# Fitting a minibinder to a SnoaL-like domain

The surface covered on this target, a SnoaL-like domain-containing protein, is a largely helical patch of aromatic, leucine and threonine side chains, bordered by lysines, arginines and a short loop. Variants of an 89-residue, four-helix minibinder were tried against it, each made from and compared with the running best. All structures and binding effects here came from computation rather than experiment.

Target sequence: MTPNEALITKFYTAFSNSDFKTMAECYHPKVHFIDPAFGLLKGEQVSKMWEMLLSRSKGNIKIEFFDVKADEFTGSAKWVATYNFSKTNRTVVNRISAEFTFQDGLIIKHADSFDVWKWSKQAFGTTGYLLGWTGFFHKKIQQQALLSLKKFQESK

Starting binder: MTEEERERLVDAAMRRDERLARGDPDYDAYDLDLIARARRRGLTGEQIFELMTLYAVAVLDAPDDSDLEEYAAIADRLDPSIDRLRARQ

Computed backbone of the complex, before any changes:
Amino acid sequence: MTPNEALITKFYTAFSNSDFKTMAECYHPKVHFIDPAFGLLKGEQVSKMWEMLLSRSKGNIKIEFFDVKADEFTGSAKWVATYNFSKTNRTVVNRISAEFTFQDGLIIKHADSFDVWKWSKQAFGTTGYLLGWTGFFHKKIQQQALLSLKKFQESK
Amino acid sequence: MTEEERERLVDAAMRRDERLARGDPDYDAYDLDLIARARRRGLTGEQIFELMTLYAVAVLDAPDDSDLEEYAAIADRLDPSIDRLRARQ
Repeated sequence: MTPNEALITKFYTAFSNSDFKTMAECYHPKVHFIDPAFGLLKGEQVSKMWEMLLSRSKGNIKIEFFDVKADEFTGSAKWVATYNFSKTNRTVVNRISAEFTFQDGLIIKHADSFDVWKWSKQAFGTTGYLLGWTGFFHKKIQQQALLSLKKFQESK
Repeated sequence: MTEEERERLVDAAMRRDERLARGDPDYDAYDLDLIARARRRGLTGEQIFELMTLYAVAVLDAPDDSDLEEYAAIADRLDPSIDRLRARQ
């Protein structure tokens, strides 16, 4: 296992144990993160986002990961989050592809991708089936995710 | 999207949620219930999409600490919108 493969493994092992502090230690201070839900986050926002998600799940999120690959410069993994989406009380199984860039033995870029319509169908049921493919719905999700993060950072 | 395509998507979405709700008393089907009411009162596919856009905005704008009773209340508050949408056509 290369050092950067070990770093990715450390990140997801920490995630699966709700250890957001160890997850934060895997990131370079100038990290950039992007995914469909939050858009672009930078620096401490990234670690705060994971802390927020873990604190609100109350230990009811299951994380599985596999296909960890990395060289000196870049890496990737697949992971699966299983959780209850509280706004609608529906079970979500979200399958995510992660891409990483490394600097100084730390993650400096992290991009997650997943099928937003498939996620929306699970999270929102009929509503997600009807609207989850639309740019309007995606923008509204991102808007609410960012507002939630802003409120979380201001309270902690 | 054509009206026929909207109608087919509404039907498919309802059938999916009906299957998931069957035999699971804890499955949240408030949007399914709202759509079923809209269908019984004669809304078109276009009108159902407009109604469910209003519902989606309300659910997404609800506070993160909302409970299930608050989400059920969203559906109930939108019930009068069914008649308003029908009357506009």

## Round 1: M14Q

The binder's Met14, in helix 1, had no steady contact with the target. With glutamine there, predicted binding was sharply reduced, and no reliable bound arrangement emerged. Direct contacts did not explain this; methionine may have supported the binder's own fold.

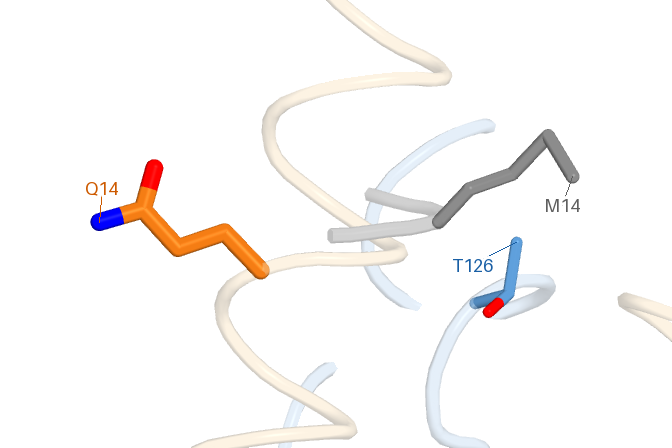
M14Q overlaid on the earlier pose near Thr126, with the old side chain gray, the new one orange and the target blue. Only one of the repeated predictions is pictured each time, with dashes for its possible hydrogen bonds; the text follows the consensus of the predictions, so the two can differ.

## Round 2: L9M

Leu9, also in helix 1, rested against target Tyr129 and Leu130. The methionine variant was predicted to bind far better and became the running best. Met9 kept those partners and added target Trp117, probably because its longer, flexible chain reached farther across the hydrophobic patch.

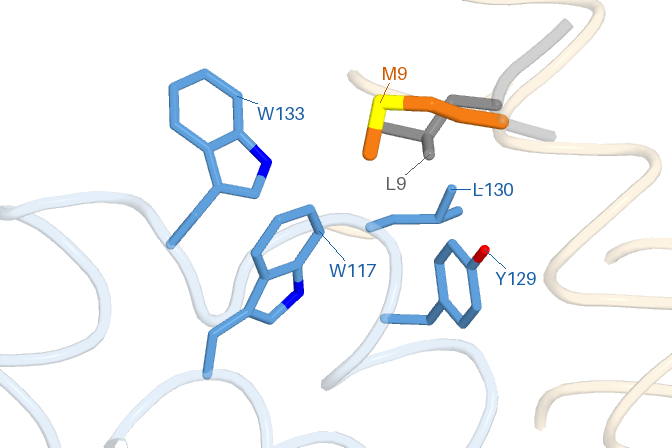
L9M with target Trp117, Tyr129, Leu130 and Trp133.

## Round 3: L60D

In helix 3, Leu60 lay against target Phe124, Phe137 and Lys140. Aspartate was predicted to be strongly deleterious. It formed a salt bridge with Lys140 and a backbone hydrogen bond to target Lys87 but left both phenylalanines, suggesting that polar bonds could not replace nonpolar packing here.

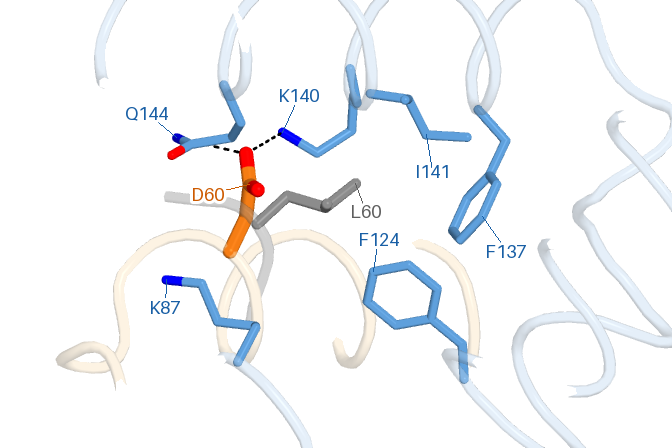
L60D with target Lys87, Phe124, Phe137 and Lys140.

## Round 4: M52A and A62Q

Met52 in helix 3 touched target Leu130, while the backbone of loop residue Ala62 hydrogen-bonded to target Lys87. Predicted binding improved, and both mutations were carried forward. Ala52 sat against target Leu131, and Gln62 added a bond to the Lys87 backbone. Either a closer fit or the extra bond could have helped.

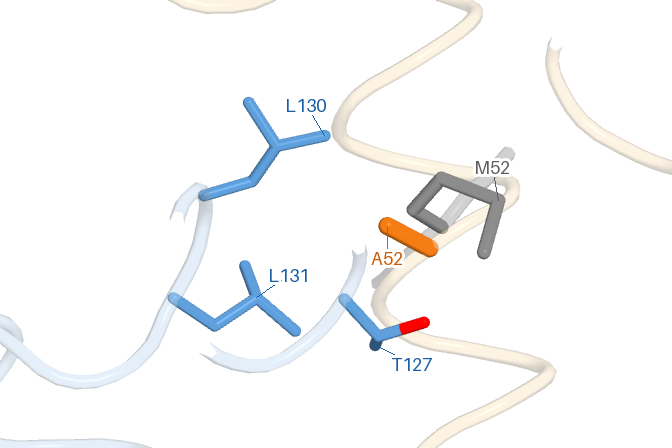
M52A with target Thr127, Leu130 and Leu131.

## Round 5: D28P, D67T and L68A

In the binder's loops, Asp28 bonded through its backbone to target Arg90, and Asp67 had no lasting partner. Leu68 in helix 4 touched target Asn89. The predicted effect was positive, and all three mutations joined the running best. Pro28 kept the bond and nestled against Asn89 and Arg90, while Thr67 and Ala68 made no steady contact. Proline may have stiffened its loop, though it was never tested alone.

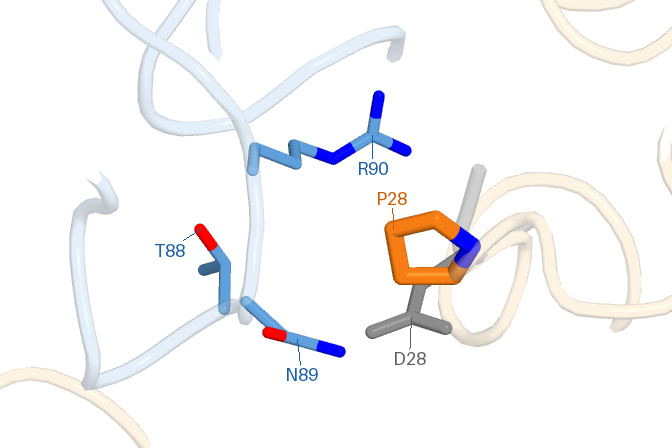
D28P with target Thr88, Asn89 and Arg90.

## Round 6: V59W

Val59 in helix 3 contacted target Lys87 and Phe124. The tryptophan variant was expected to be a weaker binder. Its ring also reached target Phe85 and Thr88, but binder Leu60 lost target Ile141 and binder Tyr71 lost its bond to Lys87. The added bulk probably displaced its neighbors.

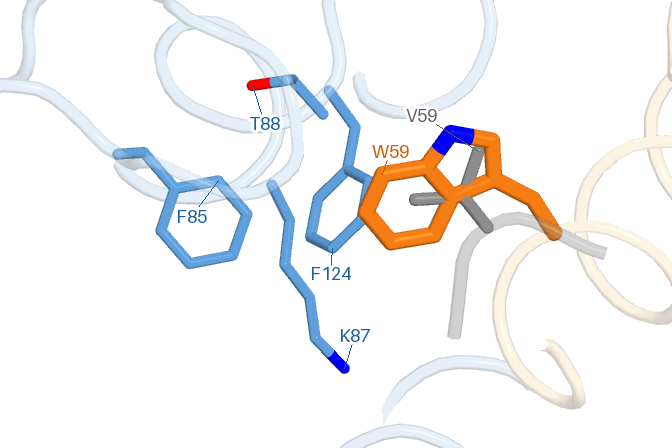
V59W with target Phe85, Lys87, Thr88 and Phe124.

## Round 7: M9I, A13Q and D61S

In helix 1, Met9 now covered target Trp117, Tyr129, Leu130 and Trp133, and Ala13 met Thr126, Tyr129 and Leu130. Asp61 in helix 3 bonded to target Lys140 and Gln144. This variant was predicted to bind far worse. Ile9 and Ser61 held no steady contacts, and Gln13 only grazed Thr126. Nearby binder residues lost contacts too, as if helix 1 had been pushed away.

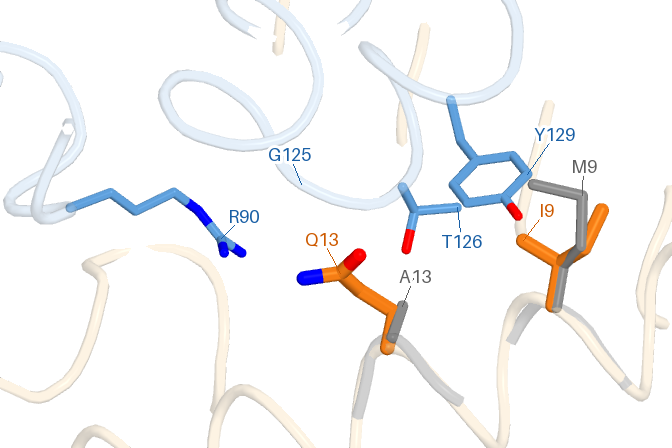
A13Q and M9I near target Arg90, Gly125, Thr126 and Tyr129, with the old binder overlaid on the new pose.

## Round 8: M14F and I35T

Binder Met14 only brushed target Thr126, while Ile35 in helix 2 packed against it. Predicted binding was reduced. Both replacements kept similar contacts, leaving the cause unclear, though packing within the binder may have suffered.

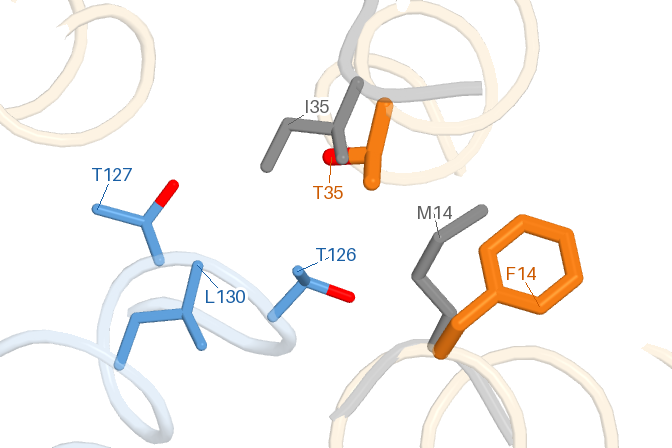
I35T and M14F with target Thr126, Thr127 and Leu130.

## Round 9: D61V

Binder Asp61 made a salt bridge with target Lys140 and a hydrogen bond to Gln144. Valine was predicted to be neutral and was not kept. It scarcely reached either partner, so those bonds may have been worth little, as is common where water competes for them.

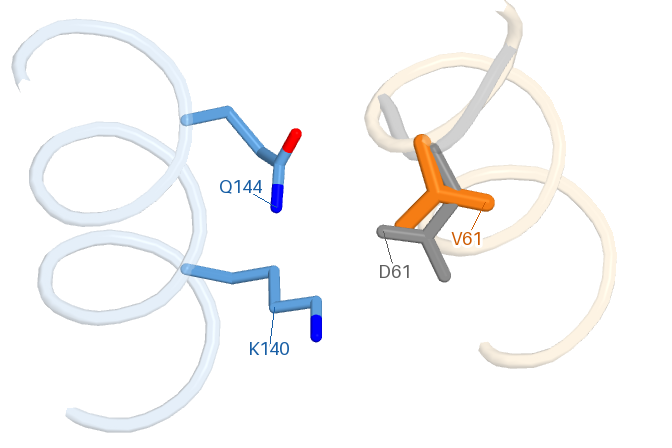
D61V with target Lys140 and Gln144.

## Round 10: D17F and A52R

Asp17 in helix 1 paired with target Arg90, touched Gly125 and hydrogen-bonded to Thr126. Binder Ala52 met target Leu131. The predicted effect was strongly negative, and no convincing complex formed. Phenylalanine could not supply those polar bonds, and arginine brought bulk and charge to a nonpolar spot; either might have been responsible.

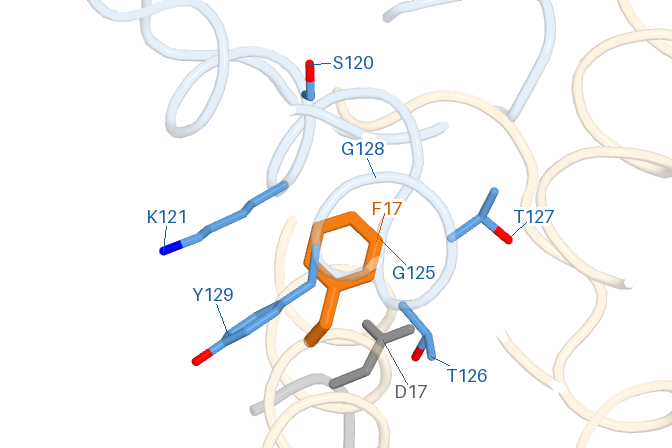
D17F overlaid on the earlier pose near target Lys121, Gly125, Thr126 and Tyr129.

## Round 11: A52Y, D64T and Y71E

Binder Ala52 touched target Leu131, and loop residue Asp64 bonded to target Arg56, Lys87 and Ser148. Tyr71 in helix 4 also held Lys87. The variant was expected to be a much weaker binder. Tyr52 spread over target Thr126, Thr127 and Leu130, but Thr64 kept only a backbone bond to Lys87, which Glu71 hardly reached. Crowding or the lost salt bridges were plausible causes.

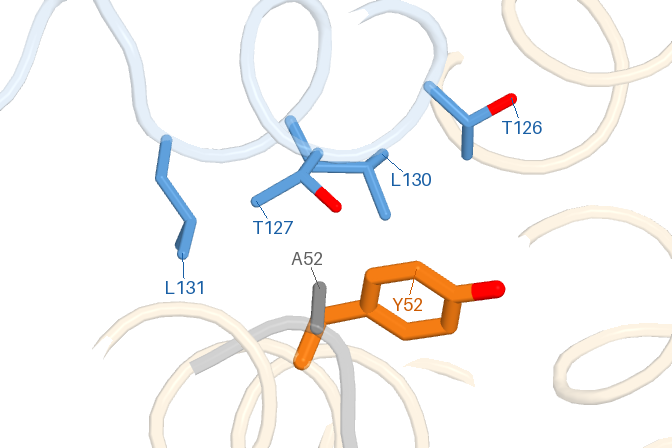
A52Y with target Thr126, Thr127, Leu130 and Leu131.

## Round 12: A13I, D31E and A56S

Asp31 in helix 2 paired with target Arg90 and hydrogen-bonded to Thr126 and Thr127. Binder Ala13 faced target Thr126, Tyr129 and Leu130, and Ala56 in helix 3 faced Phe137. Predicted binding was greatly reduced, with no dependable placement on the target. Larger side chains may have overfilled a tight fit, but no single mutation could be blamed.

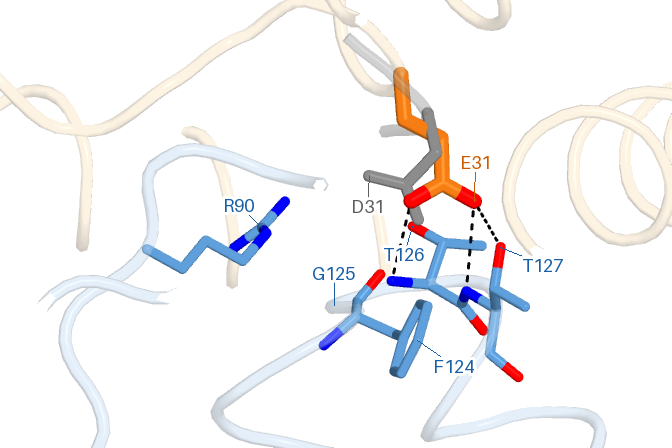
D31E with target Arg90, Phe124, Gly125, Thr126 and Thr127.

## Round 13: D17E and F49G

Binder Asp17 engaged target Arg90, Gly125 and Thr126, while Phe49 in helix 3 covered target Leu130. The pair was predicted to be deleterious. Glu17 kept the salt bridge but lost the Thr126 bonds, and Gly49 merely skimmed target Leu131. Glutamate may have been too long, and glycine may have cost both packing and helix stability.

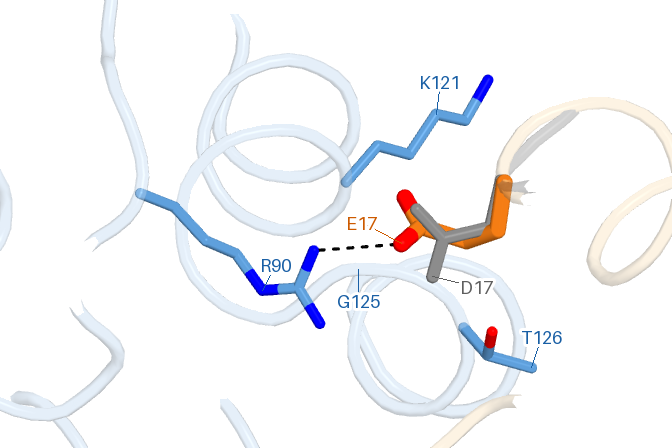
D17E with target Arg90, Lys121, Gly125 and Thr126.

## Round 14: L60Q

In the running best, Leu60 sat against target Phe124, Lys140 and Ile141. The glutamine variant was predicted to bind worse. Gln60 still met Phe124 and Lys140 but traded packing against Ile141 for a bond to its backbone, again suggesting that this site preferred a nonpolar side chain.

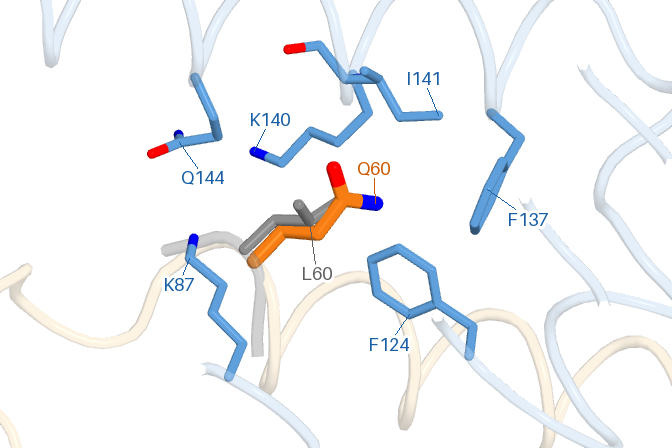
L60Q with target Lys87, Phe124, Lys140 and Ile141.

## Round 15: L32H

Leu32 in helix 2 made only glancing contact with target Thr126. Predicted binding was essentially unchanged, and the running best stood. Histidine was equally peripheral, which probably explained the tolerance.

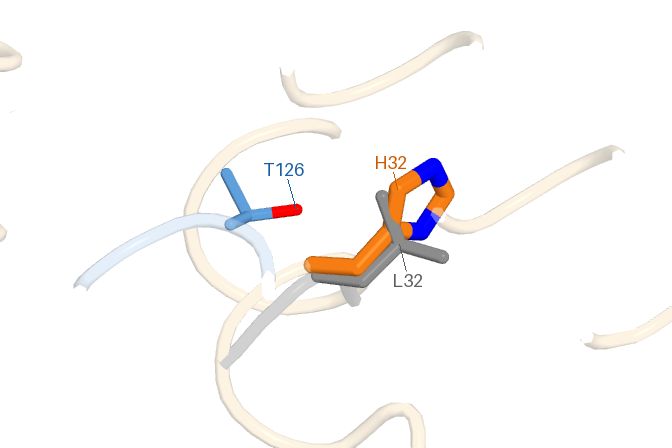
L32H with target Thr126.

## Round 16: R16M, A52L and D61A

Arg16 in helix 1 lay along target Lys121 and Tyr129, bonding to the Lys121 backbone. Binder Ala52 met target Leu131, and binder Asp61 held Lys140 and Gln144. The predicted effect was strongly negative. Met16 retained only Tyr129, Leu52 moved to target Thr127, and Ala61 just grazed Gln144. Binder Met9 also lost its aromatic partners. Since D61V had been neutral, the other two mutations were likelier causes.

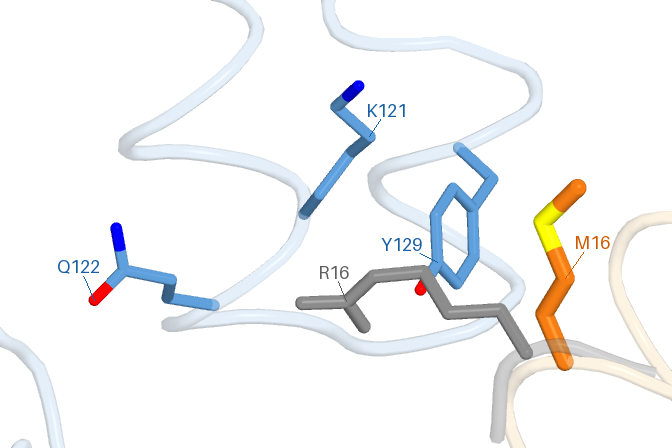
R16M with target Lys121, Gln122 and Tyr129.

## Round 17: F49G and L60V

In helix 3, Phe49 covered target Leu130, and Leu60 met target Phe124, Lys140 and Ile141. The variant was predicted to bind far worse. Val60 kept those partners and added target Lys87 and Gln144, while Gly49 had no stable contact. Losing the ring was a plausible cause, though valine also suits helices less well than leucine.

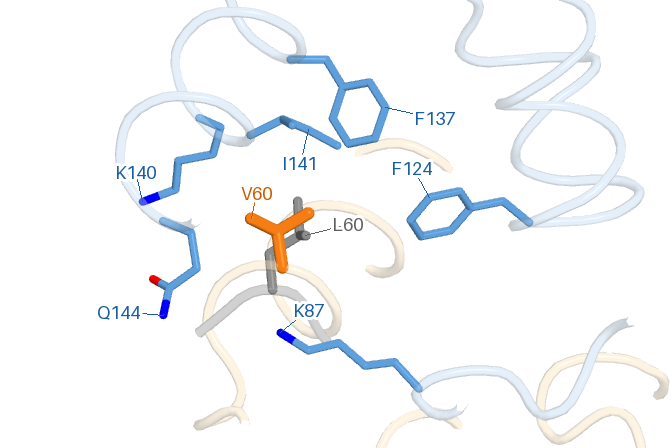
L60V with target Phe124, Lys140, Ile141 and Gln144.

## The overall best: L9M, D28P, M52A, A62Q, D67T and L68A

The design from round 5 remained the running best and was predicted to bind far better than the start.

Final binder: MTEEERERMVDAAMRRDERLARGDPDYPAYDLDLIARARRRGLTGEQIFELATLYAVAVLDQPDDSTAEEYAAIADRLDPSIDRLRARQ

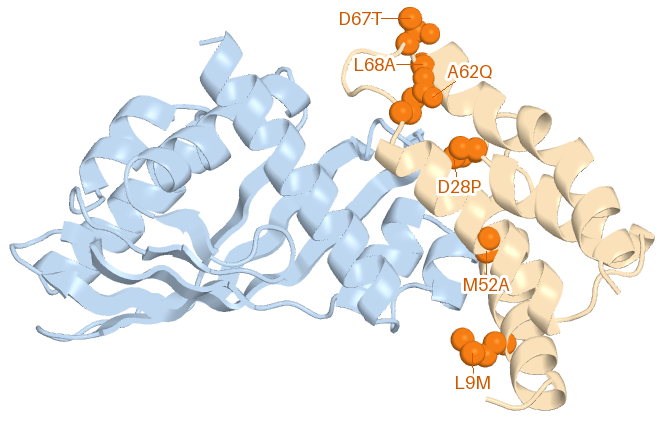
The final complex, with the target pale blue, the binder pale orange and side chains that differ from the start as orange spheres.

## What this target wants

The predictions favored well-fitted nonpolar side chains on the target's helices. Single mutations supported a flexible methionine at binder position 9 for the patch around target Trp117 and Tyr129, and leucine at 60 and a compact valine at 59 beside target Phe124.

Evidence from combined mutations was less direct. It favored short acidic side chains at binder positions 17 and 31 for target Arg90 and Thr126, and binder Asp64 and Tyr71 around target Lys87. On the binder it also pointed to Arg16, Pro28, Phe49 and small alanines at 13, 52 and 56.

Binder positions 32 and 61 each tolerated a substitution. The predictions disfavored polar residues at 60, bulk at 59 and probably 52, and replacing Met14, even though it hardly touched the target.